User: The target is a bacterial glutamine-scyllo-inositol transaminase, possibly just one domain of it: MATIQKFEDLICWQKARELANFIFDLTDKPSFKDRGLKNQIRRAAVSPMSNIAEGFDRATRGEFVDALFIAKGEVGEVRSQLYLAYDRKYIDISTFRDGLNL

The starting design is a 78-residue minibinder: MSDDEEIERMMREIASSEPLVADFLDPNSPLGLALDHYGEVKIEAARRARDGDPGAPAFYRRALEALRRAFREAQRRQ

Predicted starting complex, target first:
Amino acid sequence: MATIQKFEDLICWQKARELANFIFDLTDKPSFKDRGLKNQIRRAAVSPMSNIAEGFDRATRGEFVDALFIAKGEVGEVRSQLYLAYDRKYIDISTFRDGLNL
Amino acid sequence: MSDDEEIERMMREIASSEPLVADFLDPNSPLGLALDHYGEVKIEAARRARDGDPGAPAFYRRALEALRRAFREAQRRQ
């Protein structure tokens, strides 16, 4: 029984949306000086939203499952890049902890 | 219902529950471990089947059953 009719209803998509906004907020700060890393992490943070939505809308066998595993890997990429941003002092430790807990 | 349909239904249920999404993303949770293991076994079982290994179906089924157990356990903890 499917009570979910749109990808916006998916909790995983909602969490991905929260992650994307968090990353855009932290990369808008003046302390985040590296434009290359900023662009990379923003792309990685948006991709889970896109993959979940695309996989859900296609509604064919296996595409949704594949999309969720791809999104999981992209979240891992964001986590990896948060470590670098912290090491480079672009974000402080409280922001870094918030990103890891999201 | 096919195994693929069962997995898709399971994933849709995970995607709709905040605690299950958290477990899915945590590679150290029982559910996360079972999902990662299932993905690896699915690829390897397909390779073994192409090579004619008669044990490939059982290999796949064991991983699927382990995933089923982890999923039910994660649901109970909610």

Where do they meet?

Expert: The site is mostly helical. Binder helix 1 lies against target I4, F56, F64, V65 and L68, while helices 2 and 3 cover target I11, C12 and F69. Beside this hydrophobic surface, target K15 and K72 form salt bridges with binder E18 and D36, respectively. None of these binders has been made or tested; all structures and outcomes are predictions.

User: Each round mutates the parent, the best design so far. Would you keep A15W/D36G or drop it?

Expert: Drop it; predicted binding suffers. In helix 1, binder A15 rests against target C12 and F64, and its backbone hydrogen-bonds with that of target I11 and C12. The variant has no reliable docked position. Tryptophan may crowd that close approach, and glycine removes the charge that pairs with target K72, so either mutation could be responsible.

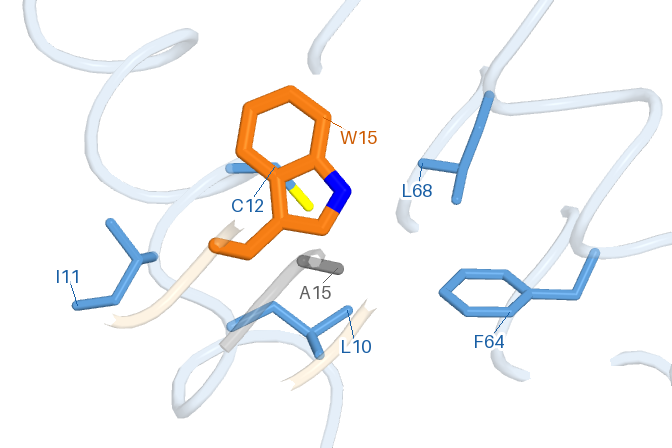
A15W near target L10, I11, C12, F64 and L68, with the old side chain gray, the new one orange and target residues blue. Each close-up shows one of several predicted models, with close polar atoms joined by dashes; the description keeps to bonds found in a majority of the models.

User: Describe how R12W/V21A binds compared with the parent.

Expert: It is predicted to bind more tightly and becomes the parent. In helix 1, binder W12 keeps arginine's contacts with target F56 and F64 and adds target I4. In helix 2, the smaller A21 still meets target I11 and C12 and adds target K15. Binder L25 also shifts from target K72 to K15. A broader ring or a closer-settling helix could explain the gain.

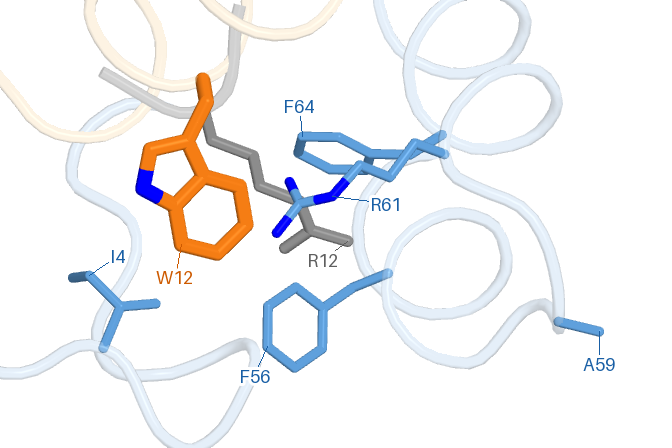
R12W beside target I4, F56, A59, R61 and F64.

User: Would F24V/K42R bind weaker than the parent, or stronger?

Expert: Much weaker, by prediction. Binder F24 in helix 2 lies against target L68 and K72, with a backbone hydrogen bond to that lysine, while binder K42 in helix 3 has no lasting target contact. The variant cannot be placed with confidence. Valine may be too short to replace the ring, but the two mutations' effects aren't separated.

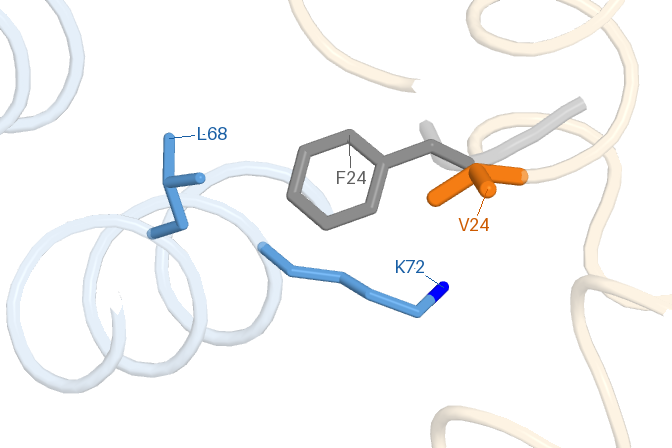
F24V with target L68 and K72.

User: Is I43R one to keep or drop?

Expert: Either way; predicted binding hardly shifts, so the parent stays. Neither isoleucine nor arginine at this helix 3 position steadily touches the target, which may be why a charge is tolerated. Binder L25 loses a contact with target V75 at no apparent cost.

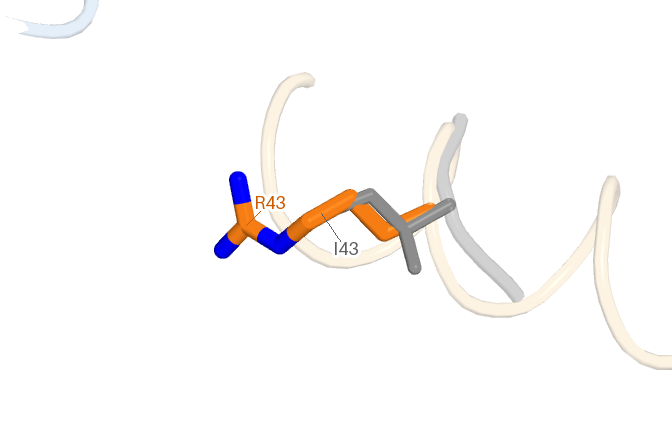
I43R, with no target residue near enough to draw.

User: How does K42L compare with the parent?

Expert: It is predicted to bind far more weakly, and its docking becomes uncertain. The contacts don't explain this, since binder K42 has no steady partner on the target. It does caution against blaming F24V alone for the F24V/K42R result.

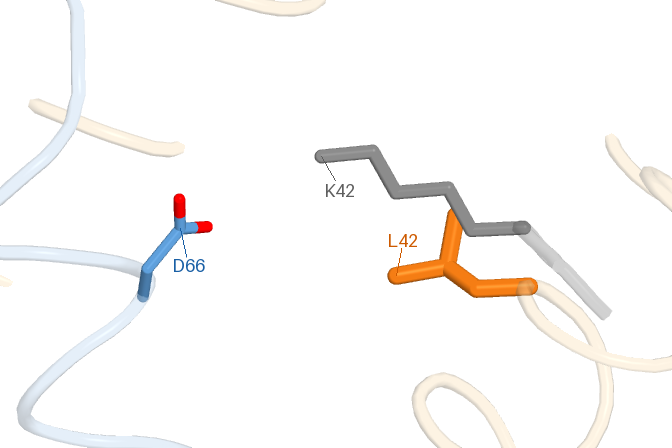
K42L near target D66.

User: Would W12R/S16V be weaker or stronger?

Expert: Stronger, the prediction says, and it becomes the parent. Restoring binder R12 gives up target I4 and F56 but keeps F64. Binder V16, also in helix 1, touches target I4 as serine does, and a nonpolar side chain plausibly suits that isoleucine better. Neither mutation is isolated, but W12 is evidently dispensable. The parent now carries S16V/V21A.

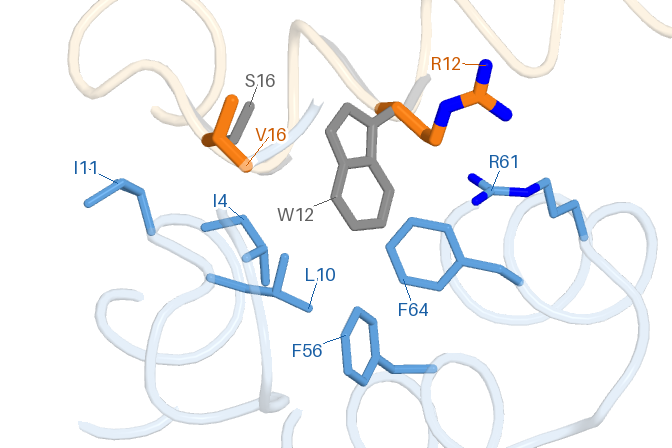
W12R/S16V among target I4, L10, I11, F56, R61 and F64.

User: Would you keep E18Q?

Expert: It makes little difference to predicted binding, and the parent retains E18. Glutamine at this helix 2 position still lies against target I11 but loses the salt bridge to target K15. That charge pair seems to add little, perhaps because water competes for it.

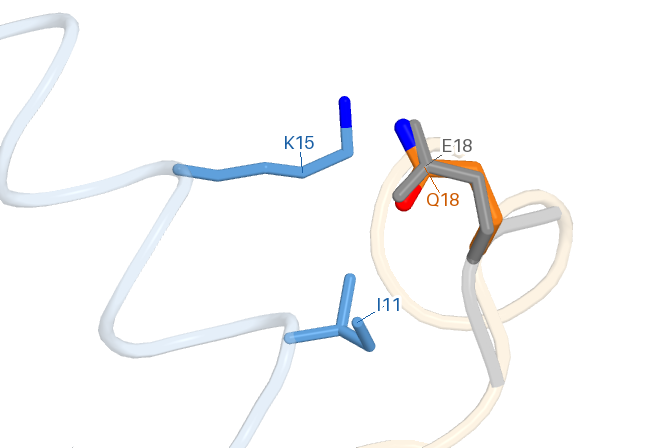
E18Q beside target I11 and K15.

User: Describe V16T/A22L against the parent.

Expert: Its predicted binding is much weaker. Binder T16 preserves the contact with target I4. In helix 2, A22 only grazes target K15, whereas leucine presses against it, and binder A21 and L25 both lose that lysine. Leucine may displace useful packing, though threonine's added polarity could also matter.

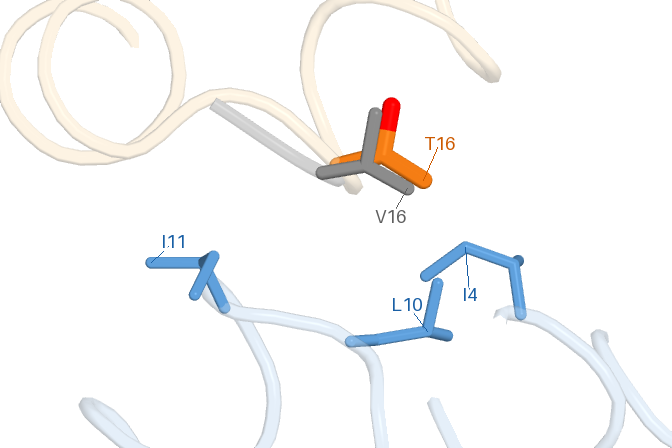
V16T near target I4, L10 and I11.

User: Weaker or stronger for S17G/A21M?

Expert: Far weaker is the prediction. Binder S17, in a loop, just brushes target I11, while A21 sits against target I11, C12 and K15. No dependable binding arrangement emerges for the variant. Methionine may overfill alanine's space, or glycine may loosen the link between helices.

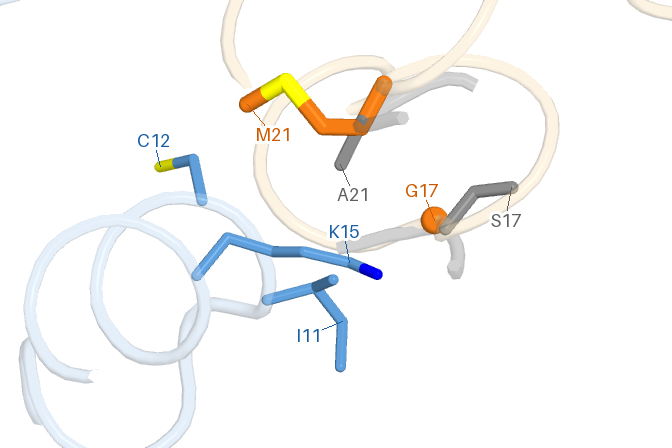
S17G/A21M with target I11, C12 and K15.

User: Keep or drop G32A?

Expert: Drop it; computed binding weakens. This helix 3 position keeps its backbone hydrogen bond to target K72, but binder F24 loses its own. The added methyl group may disturb an arrangement that lets the lysine reach both backbones.

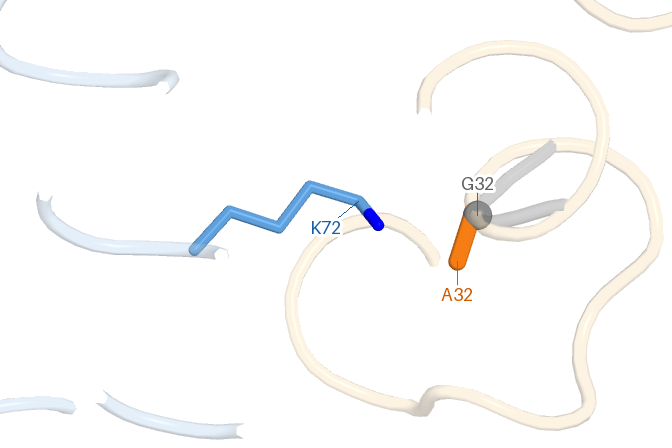
G32A beside target K72.

User: How does A22M bind relative to the parent?

Expert: More weakly, as modelled. Methionine turns alanine's glancing touch on target K15 into real packing, and binder E18 also packs there, but binder A21 loses that contact. This echoes the variant containing A22L, suggesting that bulk here disrupts a better fit nearby.

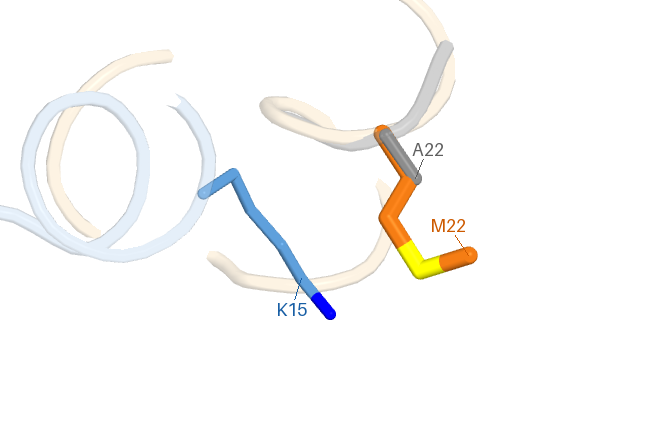
A22M beside target K15.

User: Would L25F bind weaker or stronger?

Expert: Stronger, by prediction, so it joins the parent. Leucine in helix 2 touches target K15, whereas phenylalanine reaches target C12, A71, K72 and V75. The ring appears to fill a largely nonpolar recess between target helices. Binder A15 also regains target C12, although A21 loses target I11 and K15.

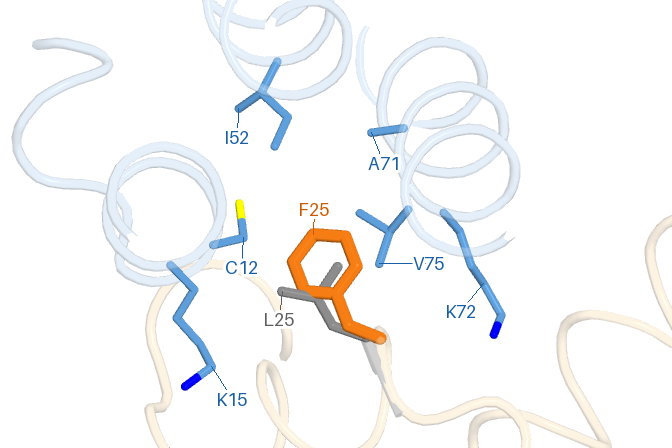
L25F among target C12, K15, I52, A71, K72 and V75.

User: Would you keep M11Y/A15Y or drop it?

Expert: Drop it; predicted binding falls sharply. Binder M11 in helix 1 spans target V65, L68 and F69, and A15 sits close to the target backbone. With both tyrosines, the binder finds no convincing placement. As with A15W/D36G, crowding at position 15 is plausible, but neither round changes it alone.

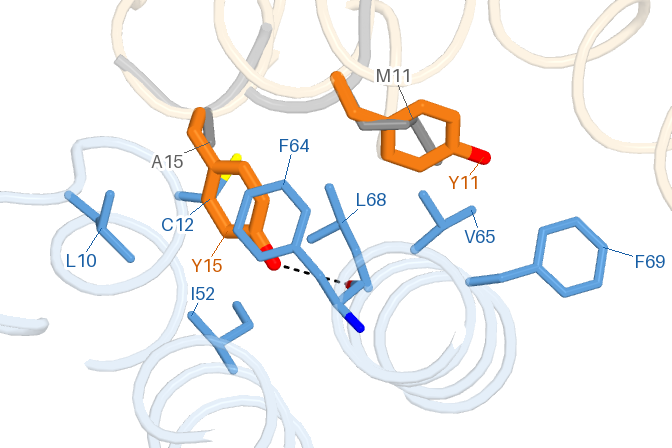
M11Y/A15Y near target C12, F64, V65, L68 and F69.

User: Describe how F24L compares.

Expert: It is expected to bind about as the parent does, and F24 stays. Leucine loses target L68 but keeps both the packing and the backbone hydrogen bond with target K72, while binder A21 regains target I11. An aromatic ring seems unnecessary here.

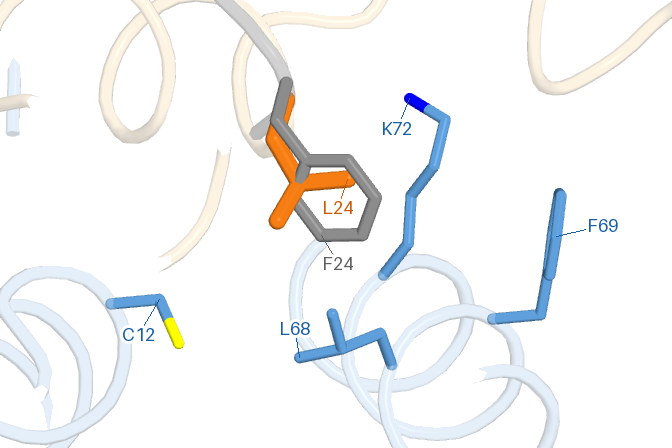
F24L with target C12, L68, F69 and K72.

User: Is V16T alone weaker or stronger?

Expert: Probably neither; the predictions are roughly equal, and V16 stays. Threonine has valine's branched shape and still meets target I4, and binder A21 again picks up target I11. This points to A22L as the problem in V16T/A22L, though the parent differs between those rounds.

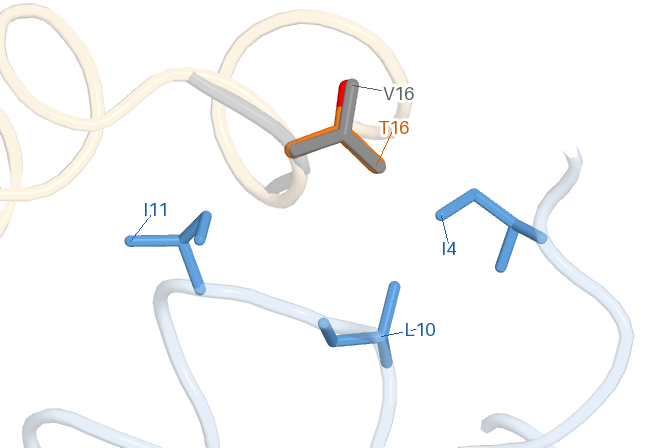
V16T alongside target I4, L10 and I11.

User: Keep or drop F25Y/D36W?

Expert: Drop it; modelled binding suffers. Binder Y25 gains a hydrogen bond to the backbone of target C12 and trades target A71 for K15. In helix 3, W36 only skims target K72, where aspartate makes a salt bridge. Losing that bridge or burying a hydroxyl may outweigh the new bond.

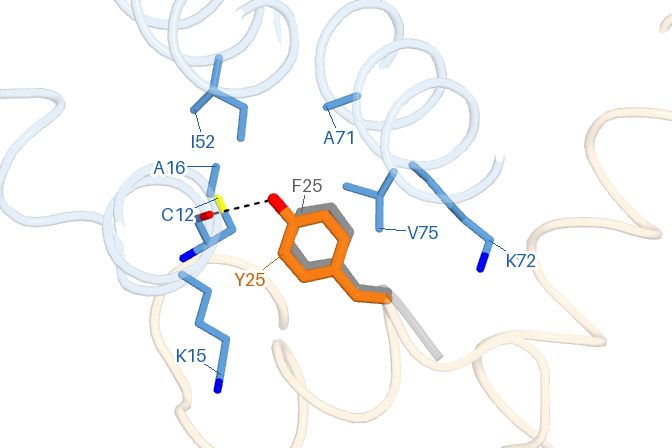
F25Y among target C12, K15, A71, K72 and V75.

User: How does S17T/F25L compare with the parent?

Expert: It is predicted to bind more weakly. Binder T17 remains at the fringe, grazing target M1 and I11. Binder L25 touches target K15 and V75 but gives up target C12, A71 and K72. Since L25F helps by itself, losing the ring is the likelier cause.

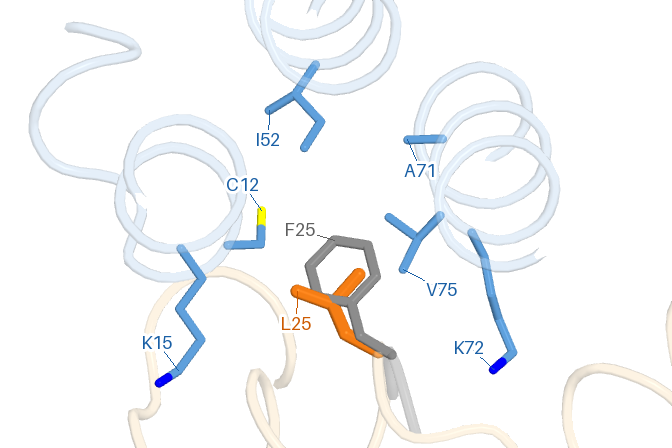
F25L near target C12, K15, I52, A71, K72 and V75.

User: Would F24Q be weaker or stronger?

Expert: Much weaker, according to the prediction. The backbone hydrogen bond survives, but packing against target L68 and K72 disappears, and binder F25 loses target A71. A new salt bridge from binder K42 to target D66 doesn't compensate. Given that leucine is tolerated, position 24 seems to need nonpolar bulk against the lysine's hydrocarbon stem.

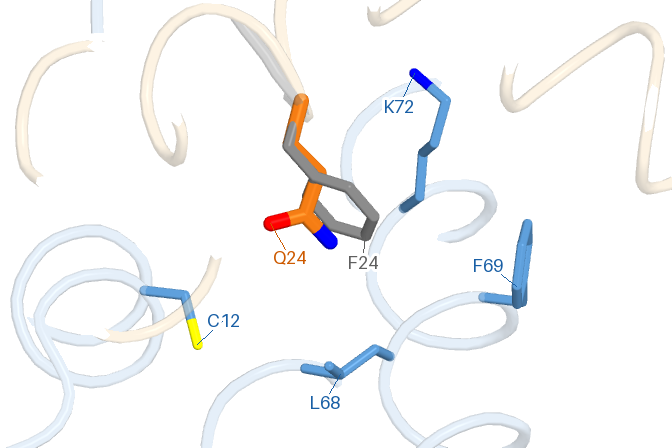
F24Q with target C12, L68, F69 and K72.

User: Would you keep E18I/L35K?

Expert: Drop it; predicted binding is far worse, with no trustworthy docked structure. In the parent, E18 meets target I11 and K15, and L35 in helix 3 lies against target F69 and K72. E18Q suggests the salt bridge is expendable, so suspicion falls on placing a positive charge beside target K72. Isoleucine's branching could also strain helix 2.

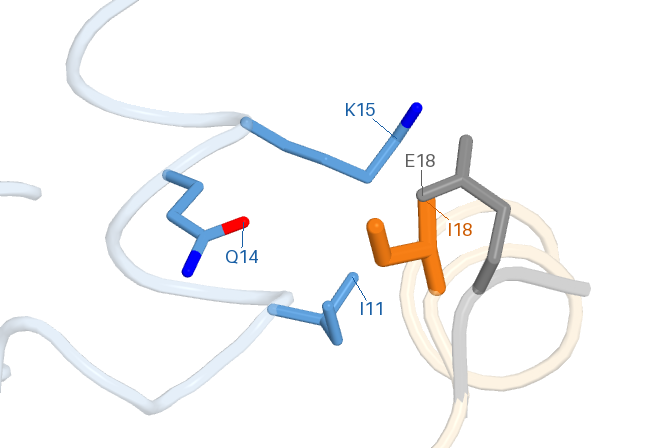
E18I near target I11, Q14 and K15, with the variant laid onto the parent's pose.

User: Which design comes out best overall?

Expert: The S16V/V21A/L25F design, which has a confidently modelled interface and is predicted to bind far better than the start: MSDDEEIERMMREIAVSEPLAADFFDPNSPLGLALDHYGEVKIEAARRARDGDPGAPAFYRRALEALRRAFREAQRRQ

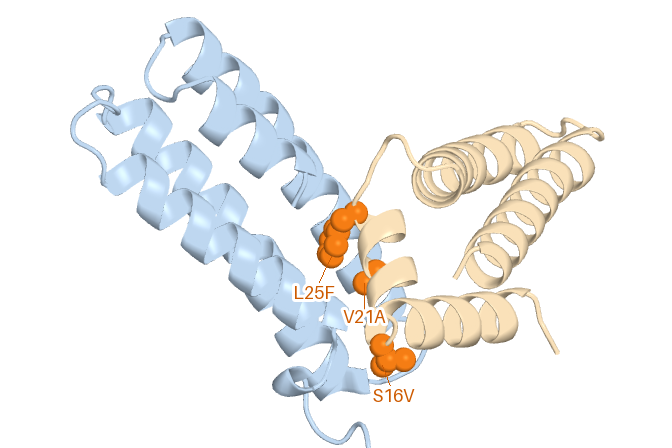
The final complex, with the target pale blue, the binder pale orange and side chains that differ from the start as orange spheres.

User: What does this target want from a binder?

Expert: The predictions favor close hydrophobic packing around target K72 and the neighboring nonpolar surface. The clearest gain is phenylalanine at binder position 25, reaching target C12, A71, K72 and V75. Position 24 takes phenylalanine or leucine, but not glutamine. Binder M11 and L35 cover the patch around target F69, and valine or threonine at 16 suits target I4.

They also favor keeping the polar partners of target K72: the backbones of binder residues 24 and 32, with glycine at 32, and probably binder D36. The salt bridge from binder E18 to target K15 matters less.

Alanine is favored at binder position 22, and apparently at 15 and 21, though that evidence comes from paired mutations. Avoid bulk at those positions, be wary of a positive charge at 35, and retain binder K42, whose importance the contacts leave unexplained.